Designing a minibinder for a PRELI/MSF1 domain-containing protein

Our target was a PRELI/MSF1 domain-containing protein from Rhabditida, with this sequence: MRLWSSPTGLFPYSFDEVVSVFWDRYPNNFAKHILSEDVLERKITEHTIFTKKLIVKQGSSILKRVPRWLTRMTDIRTVPVIEESIYDRRTKVLTTYTRNVSHNELFSLHEKCSYKPLPDSLQFPVTELLRSVYIQINSGKMSSVYEKLMLMGFKKSVERYNCYSFYIFFFVKKDF

The starting minibinder had this sequence: PTEAERIKPKTPREAFMMILGFLQQYQQGEISKKTFLRREKILLKYLDPKYARVMERHAKQNL

In silico complex, binder last:
Amino acid sequence: MRLWSSPTGLFPYSFDEVVSVFWDRYPNNFAKHILSEDVLERKITEHTIFTKKLIVKQGSSILKRVPRWLTRMTDIRTVPVIEESIYDRRTKVLTTYTRNVSHNELFSLHEKCSYKPLPDSLQFPVTELLRSVYIQINSGKMSSVYEKLMLMGFKKSVERYNCYSFYIFFFVKKDF
Amino acid sequence: PTEAERIKPKTPREAFMMILGFLQQYQQGEISKKTFLRREKILLKYLDPKYARVMERHAKQNL
């Protein structure tokens, strides 16, 4: 298995602005690998919003660097994932946890994100994104090699996501 | 026009956003590390020290 923490994402927007965009992330022209998004559960309390979503992603976006001769993995066209998010208005944290819920005998991809305001931001508001990823591929002695390959593809996707969020704020969803 | 004259943010927030944009261009191979660092140096002057320190730390994680 492999654990990876991305470099901190920085968004020069308030926590509330980033959260509002988070709830309206999809569909958009920059995330075409997202095939569908469905809310399965939502619980609202005085200070929190819990949301559970089923998101179906293109398999090619996740498995791009996995060798084709792993026939079971190359037959994967879609990867359903569960995303659980907790928005806490009082502590000003949005935490998400995403995991694949199919093909678990072949691989596990778990992602945790945390959005928090940069404290004492007087000049303009900034929001930080912390991302951690766990990748496990169940292919015997070659698992470590395949986990490296999958992580390389995931790092590229994270770089595009950071860029993508930047464009959403400035060019597509500039209500701020 | 010089690079400093072409790179003129109107606000500190815009300077911050421009550094992030150039960092992305570096990560995509569109500009060199040397070019990114030169442009970052110009733009950091528009930020107060706290923001400049945060941005520099972030950029180092991505170089």

Every structure and every change in binding described here was computed, and none was measured.

The first design made four replacements in the binder: M17W, L20Y, Q27K and L47V. Met17 had rested on the target's Pro12 and Leu47 on its Phe124, while Leu20 and Gln27 only grazed the surface. Predicted affinity fell steeply. No reliable bound structure emerged, so the loss could not be traced to any one change.

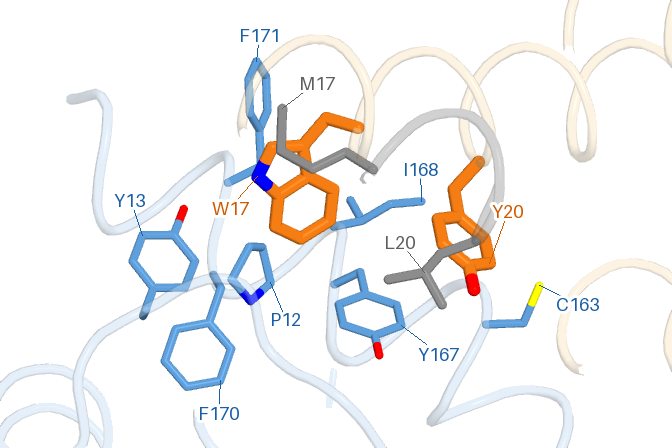
M17W and L20Y near target Pro12, Tyr13 and Tyr167, with old side chains in gray, new ones in orange and target residues in blue. Dashes in these pictures mark polar contacts in a single prediction; the text goes by what most predictions agree on, which may be fewer bonds.

Next came L47T alone, at the binder loop residue that lay against target Phe124. This was predicted to be highly damaging, and the binder could no longer be placed with confidence. Threonine is shorter and more polar than leucine, so it probably made a poor partner for the aromatic ring.

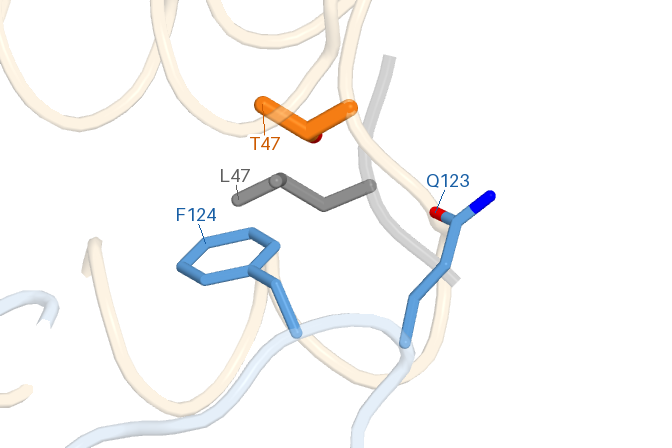
L47T beside target Gln123 and Phe124.

The third design combined L20H, Q24V, V54P and Q61V. Leu20 had made only glancing contact, but Gln24 had touched target Cys163, Val54 target Leu10 and Leu118, and Gln61 target Pro7 and Thr8. Predicted affinity decreased sharply, with no dependable pose. Proline may have disrupted the binder's third helix, although its effect was not isolated.

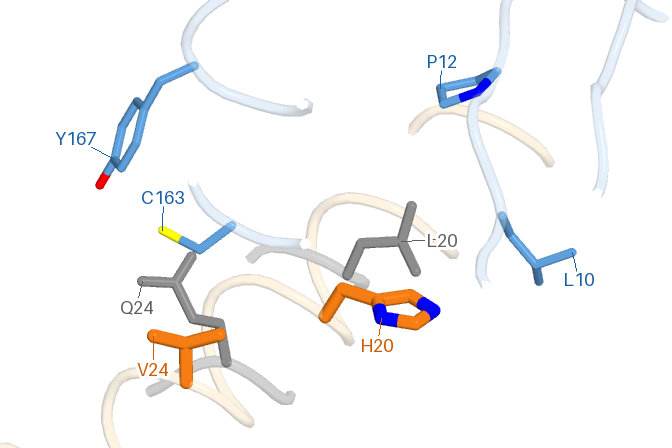
L20H and Q24V laid onto the parent's pose, near target Leu10, Pro12, Cys163 and Tyr167.

G21A was then paired with V54F. Gly21 had no stable contact with the target, whereas Val54 sat against the target's Leu10 and Leu118. The pair was predicted to be tolerated, with no clear gain, and the parent sequence stayed as it was. Ala21 reached target Tyr164 and Phe54 met the same leucines, but binder Gln61 let go of target Pro7 and Thr8, perhaps cancelling any benefit.

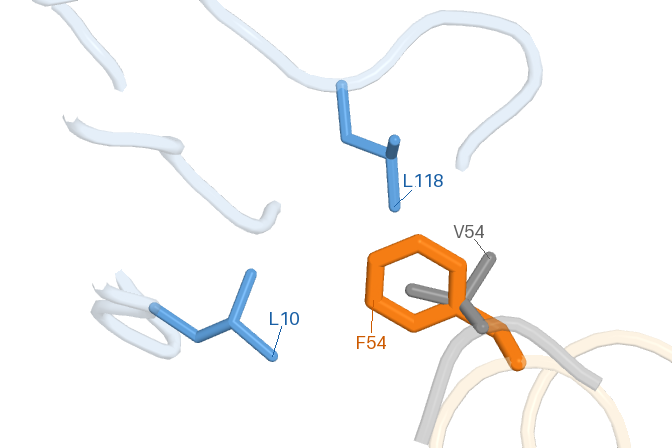
V54F with target Leu10 and Leu118.

Another design carried P12H, F16Y, Q27N and K50L. The binder's Pro12 had leaned on target Gln123 and Phe124, and Phe16 had nestled among target Leu10, Pro12, Phe124 and Val126. Gln27 had brushed target Glu159, and Lys50 had hydrogen-bonded to the backbone of target Pro119. The result was expected to be a much weaker binder, and its placement was uncertain. One possible cause was the hydroxyl that Tyr16 would bring into a hydrophobic patch.

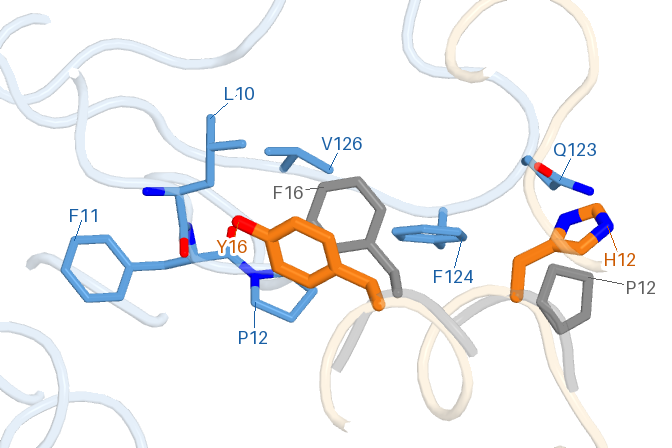
F16Y and P12H laid onto the parent's pose, near target Leu10, Pro12, Gln123 and Phe124.

At the binder's C-terminus came N62Q and L63I. Asn62 had touched target Pro7, and Leu63 had no lasting partner. Predicted affinity rose, and this design became the parent sequence. Gln62 still lay on Pro7, and Ile63 made no steady contact. Elsewhere, binder Tyr51 gained a hydrogen bond to the backbone of target Ser121, while binder Gln61 lost its bond to target Thr8. These contacts did not clearly explain the gain.

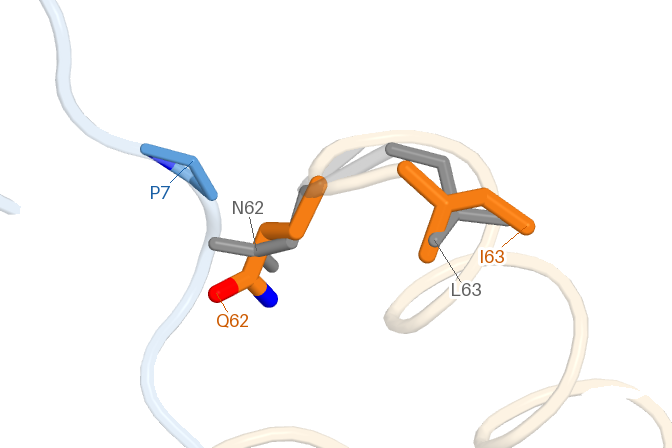
N62Q and L63I near target Pro7.

K50Q and Y51F followed. Lys50 had bonded to the target backbone at Pro119 and Asp120. Tyr51 had bonded to it from Ser121 through Phe124, while lying against that loop and target Val126. Predicted affinity decreased, and no trustworthy pose was found. Phenylalanine lacks tyrosine's hydroxyl, so the loop may have lost a hydrogen-bonding partner, though removing the lysine could also have mattered.

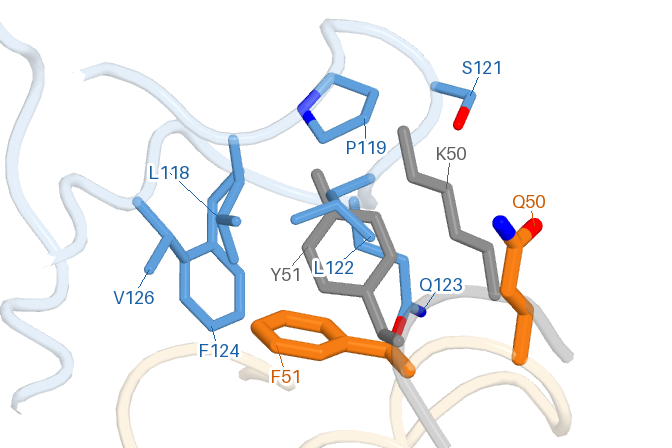
Y51F and K50Q beside target Pro119, Ser121, Leu122, Gln123 and Phe124.

The eighth design joined M17I to D48F. Met17 had contacted target Pro12, and Asp48 had rested on target Gln123 and bonded to it through the main chain. Together they were predicted to be severely damaging. With no credible complex to inspect, we could only suspect that a bulky ring suited the polar site badly, or that branched isoleucine fitted less well than flexible methionine.

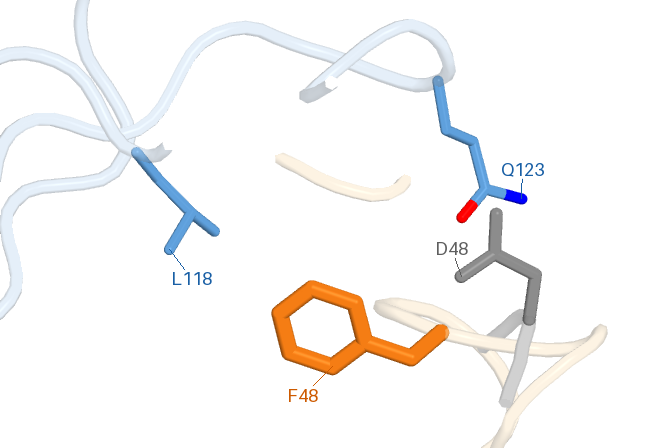
D48F laid onto the parent's pose, near target Leu118 and Gln123.

Then came Q24M, D48S, V54F and H58Y. Gln24 had faced target Cys163, Asp48 target Gln123, and Val54 target Leu10 and Leu118. His58 had touched target Leu10 and bonded to the backbone of target Thr8. Predicted affinity increased, and all four replacements entered the parent sequence.

Met24 and Phe54 kept their predecessors' partners. Ser48 added a side-chain hydrogen bond to Gln123, and Tyr58 kept the histidine's contacts while also pressing against Thr8. In the binder's first helix, Leu20 settled onto target Leu10, and Gln27 and Gln28 bonded to target Lys156 and Glu159, respectively. Binder Tyr51 gave up its bonds to target Ser121 and Gln123. The binder seemed better seated overall, but no single replacement could take the credit.

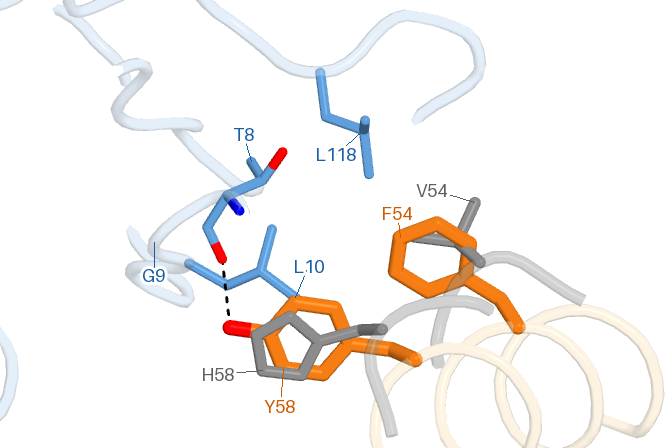
H58Y and V54F with target Thr8, Gly9, Leu10 and Leu118.

P12Q and F16L altered two binder residues that shared target Phe124, with the proline also touching target Gln123 and the phenylalanine target Leu10 and Pro12. There was a large fall in predicted affinity, and the binding mode was unresolved. Leucine may have covered the patch less fully than an aromatic ring, or the helix may have needed the rigid proline near its start.

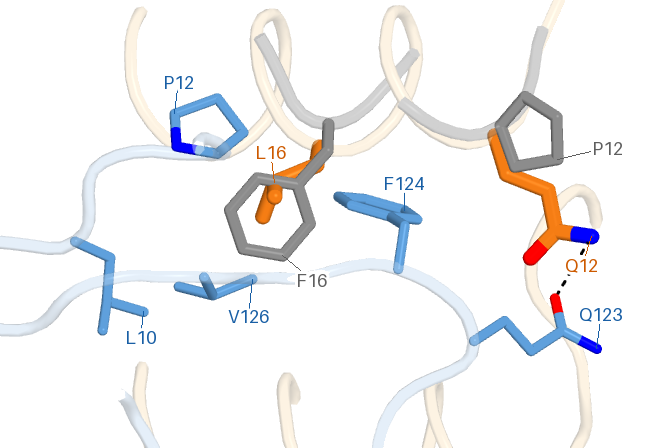
F16L and P12Q near target Leu10, Pro12, Gln123, Phe124 and Val126.

S48T and Y58F changed the serine bonded to target Gln123 and the tyrosine that lay over target Thr8 and Leu10. This design was expected to be a far weaker binder than its parent, and it gave no reliable pose. A phenylalanine side chain could not hydrogen-bond to the Thr8 backbone, and threonine's extra methyl may have crowded the binder's loop.

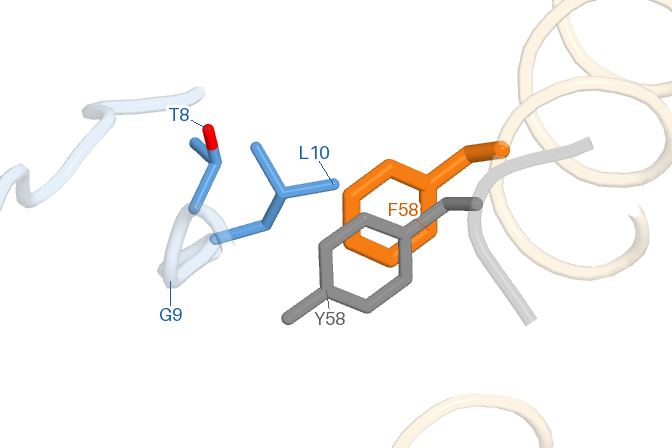
Y58F beside target Thr8, Gly9 and Leu10.

S48D and Y58H returned the same two positions, the partners of target Gln123 and of target Thr8 and Leu10, to their starting residues. Predicted affinity fell. Asp48 kept the main-chain bond to Gln123 but lacked serine's additional bond, and His58 touched Thr8 and Leu10 without bonding. The binder's hydrogen bonds to target Lys156 and Glu159 also disappeared. This suggested that Ser48, Tyr58 or both had contributed to the earlier gain.

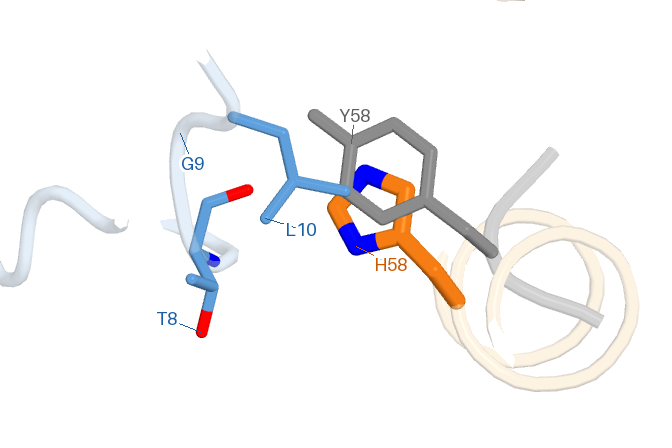
Y58H with target Thr8, Gly9 and Leu10.

Y58V was next combined with Q62M, replacing the ring on target Thr8 and Leu10 and the glutamine on target Pro7. Predicted affinity decreased greatly, leaving the pose in doubt. Valine has neither tyrosine's reach nor its hydroxyl, a plausible cause, though Met62 may have shared the blame.

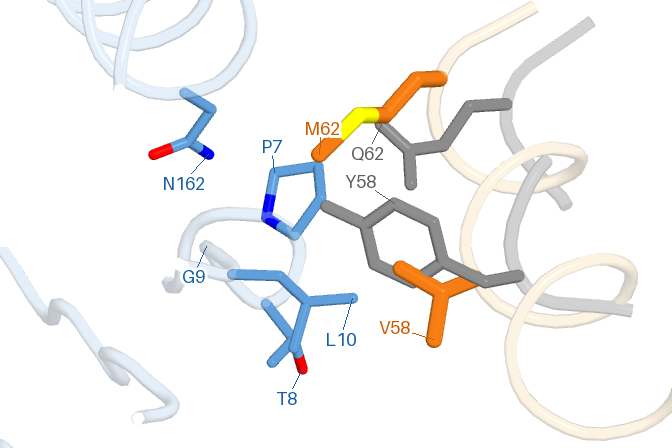
Y58V and Q62M near target Pro7, Thr8 and Leu10.

Y51T was made on its own. In the parent sequence, Tyr51 had bonded to the backbone of target Leu122 and Phe124 and rested against target Gln123, Phe124 and Val126. The replacement was predicted to be strongly advantageous, and it was carried forward. Thr51 tucked against Leu122 and Gln123 and hydrogen-bonded to both the backbone and the side chain of Gln123. Binder Lys50 gained a bond to the backbone of target Ser121, and binder Phe54 now also reached target Asp120 and Leu122. The smaller residue probably let this target loop draw closer while still offering it a hydroxyl.

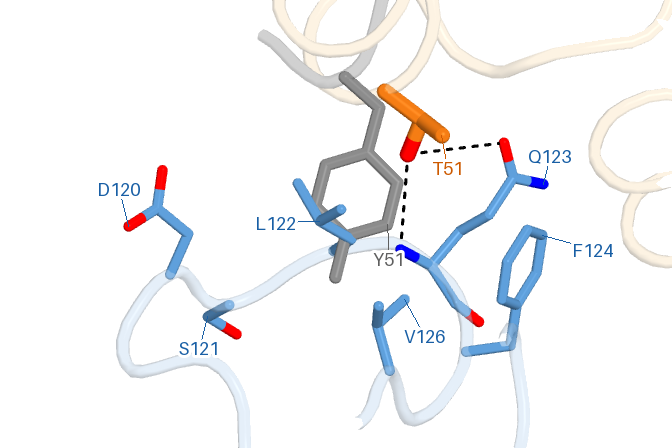
Y51T among target Asp120, Ser121, Leu122, Gln123 and Phe124.

The following design contained R13H, L20H, L47F and Y58Q. Arg13 had bonded to the backbone of target Pro12 and lain along target Pro12, Tyr13 and Phe124. Leu20 had touched target Leu10, Leu47 target Phe124, and Tyr58 target Thr8 and Leu10. Predicted affinity fell a long way. His13 kept the backbone bond but lost Phe124, which Phe47 still touched. His20 moved to target Phe166, and Gln58 held only Leu10. The whole binder shifted, giving up contacts with target Lys156 and Arg160, perhaps because several anchors had changed at once.

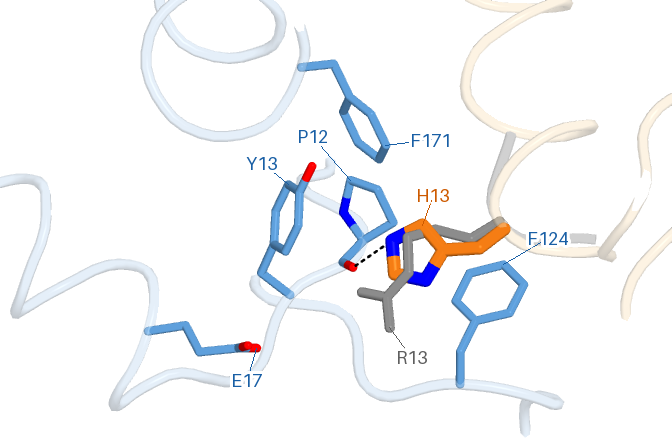
R13H near target Pro12, Tyr13, Glu17 and Phe124.

R13V, L20V, Q27Y and F54I were also tried together. Arg13 and Leu20 had the partners just described, Gln27 had met target Lys156 and Glu159, and Phe54 had spanned target Leu10, Leu118, Asp120 and Leu122. The combination was predicted to be very damaging. Val13 lost target Tyr13 and the backbone bond, Val20 scarcely reached the target, and Ile54 retained only Leu122. Tyr27 turned to target Trp4 and Pro7, and contacts with target Glu159 and Arg160 were lost. The new contacts apparently could not make up for those surrendered.

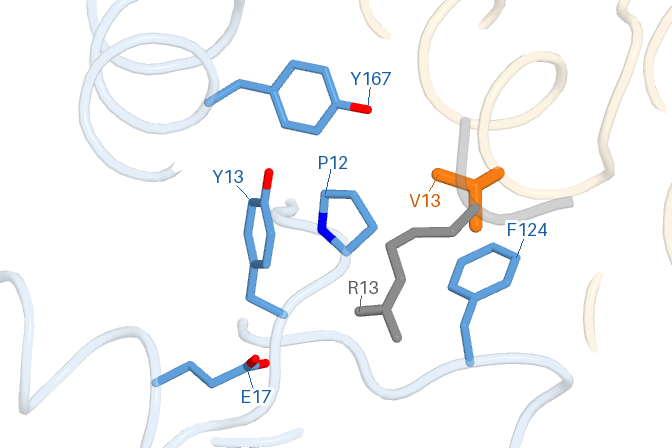
R13V near target Pro12, Tyr13, Phe124 and Tyr167.

The best design overall was therefore the one that introduced Y51T, which also carried Q24M, D48S, V54F, H58Y, N62Q and L63I. It was expected to be a much stronger binder than the starting design, and its sequence was: PTEAERIKPKTPREAFMMILGFLMQYQQGEISKKTFLRREKILLKYLSPKTARFMERYAKQQI

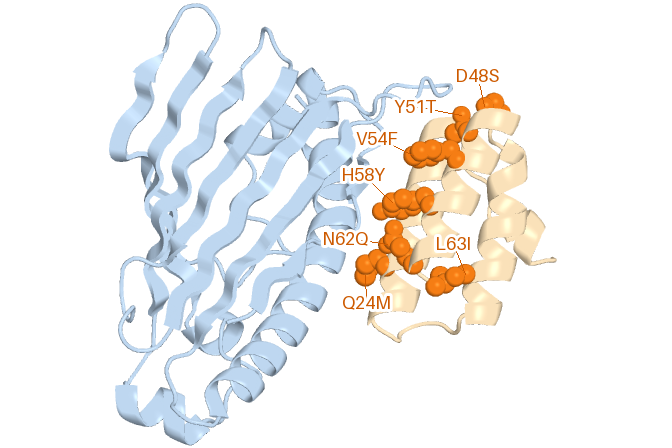
The final complex, with the target in pale blue, the binder in pale orange and side chains that differ from the start as orange spheres.

So what did this target want from a binder? Over its hydrophobic patch of Leu10, Pro12 and Phe124, the predictions favored keeping the binder's nonpolar Pro12, Phe16, Met17, Leu20 and Leu47, with a long Arg13 that both packed and hydrogen-bonded. At the target loop around Gln123, they favored small hydroxyl-bearing residues, Ser48 and Thr51, beside a broad aromatic Phe54. At the target's Thr8 and Leu10, they favored a ring able to bond to backbone, as Tyr58 did. Binder Met24, Gln27 and Gln28 added packing and polar contacts along the target helix from Lys156 to Tyr164.

The predictions went against designs that shortened Arg13 or Leu47, altered Phe16, put a bulky ring at binder position 48, or removed the hydroxyl at 51 or 58. Most of those changes came in groups, so the firmest lessons came from the single replacements: predicted binding favored leucine over threonine at position 47, and threonine over tyrosine at position 51.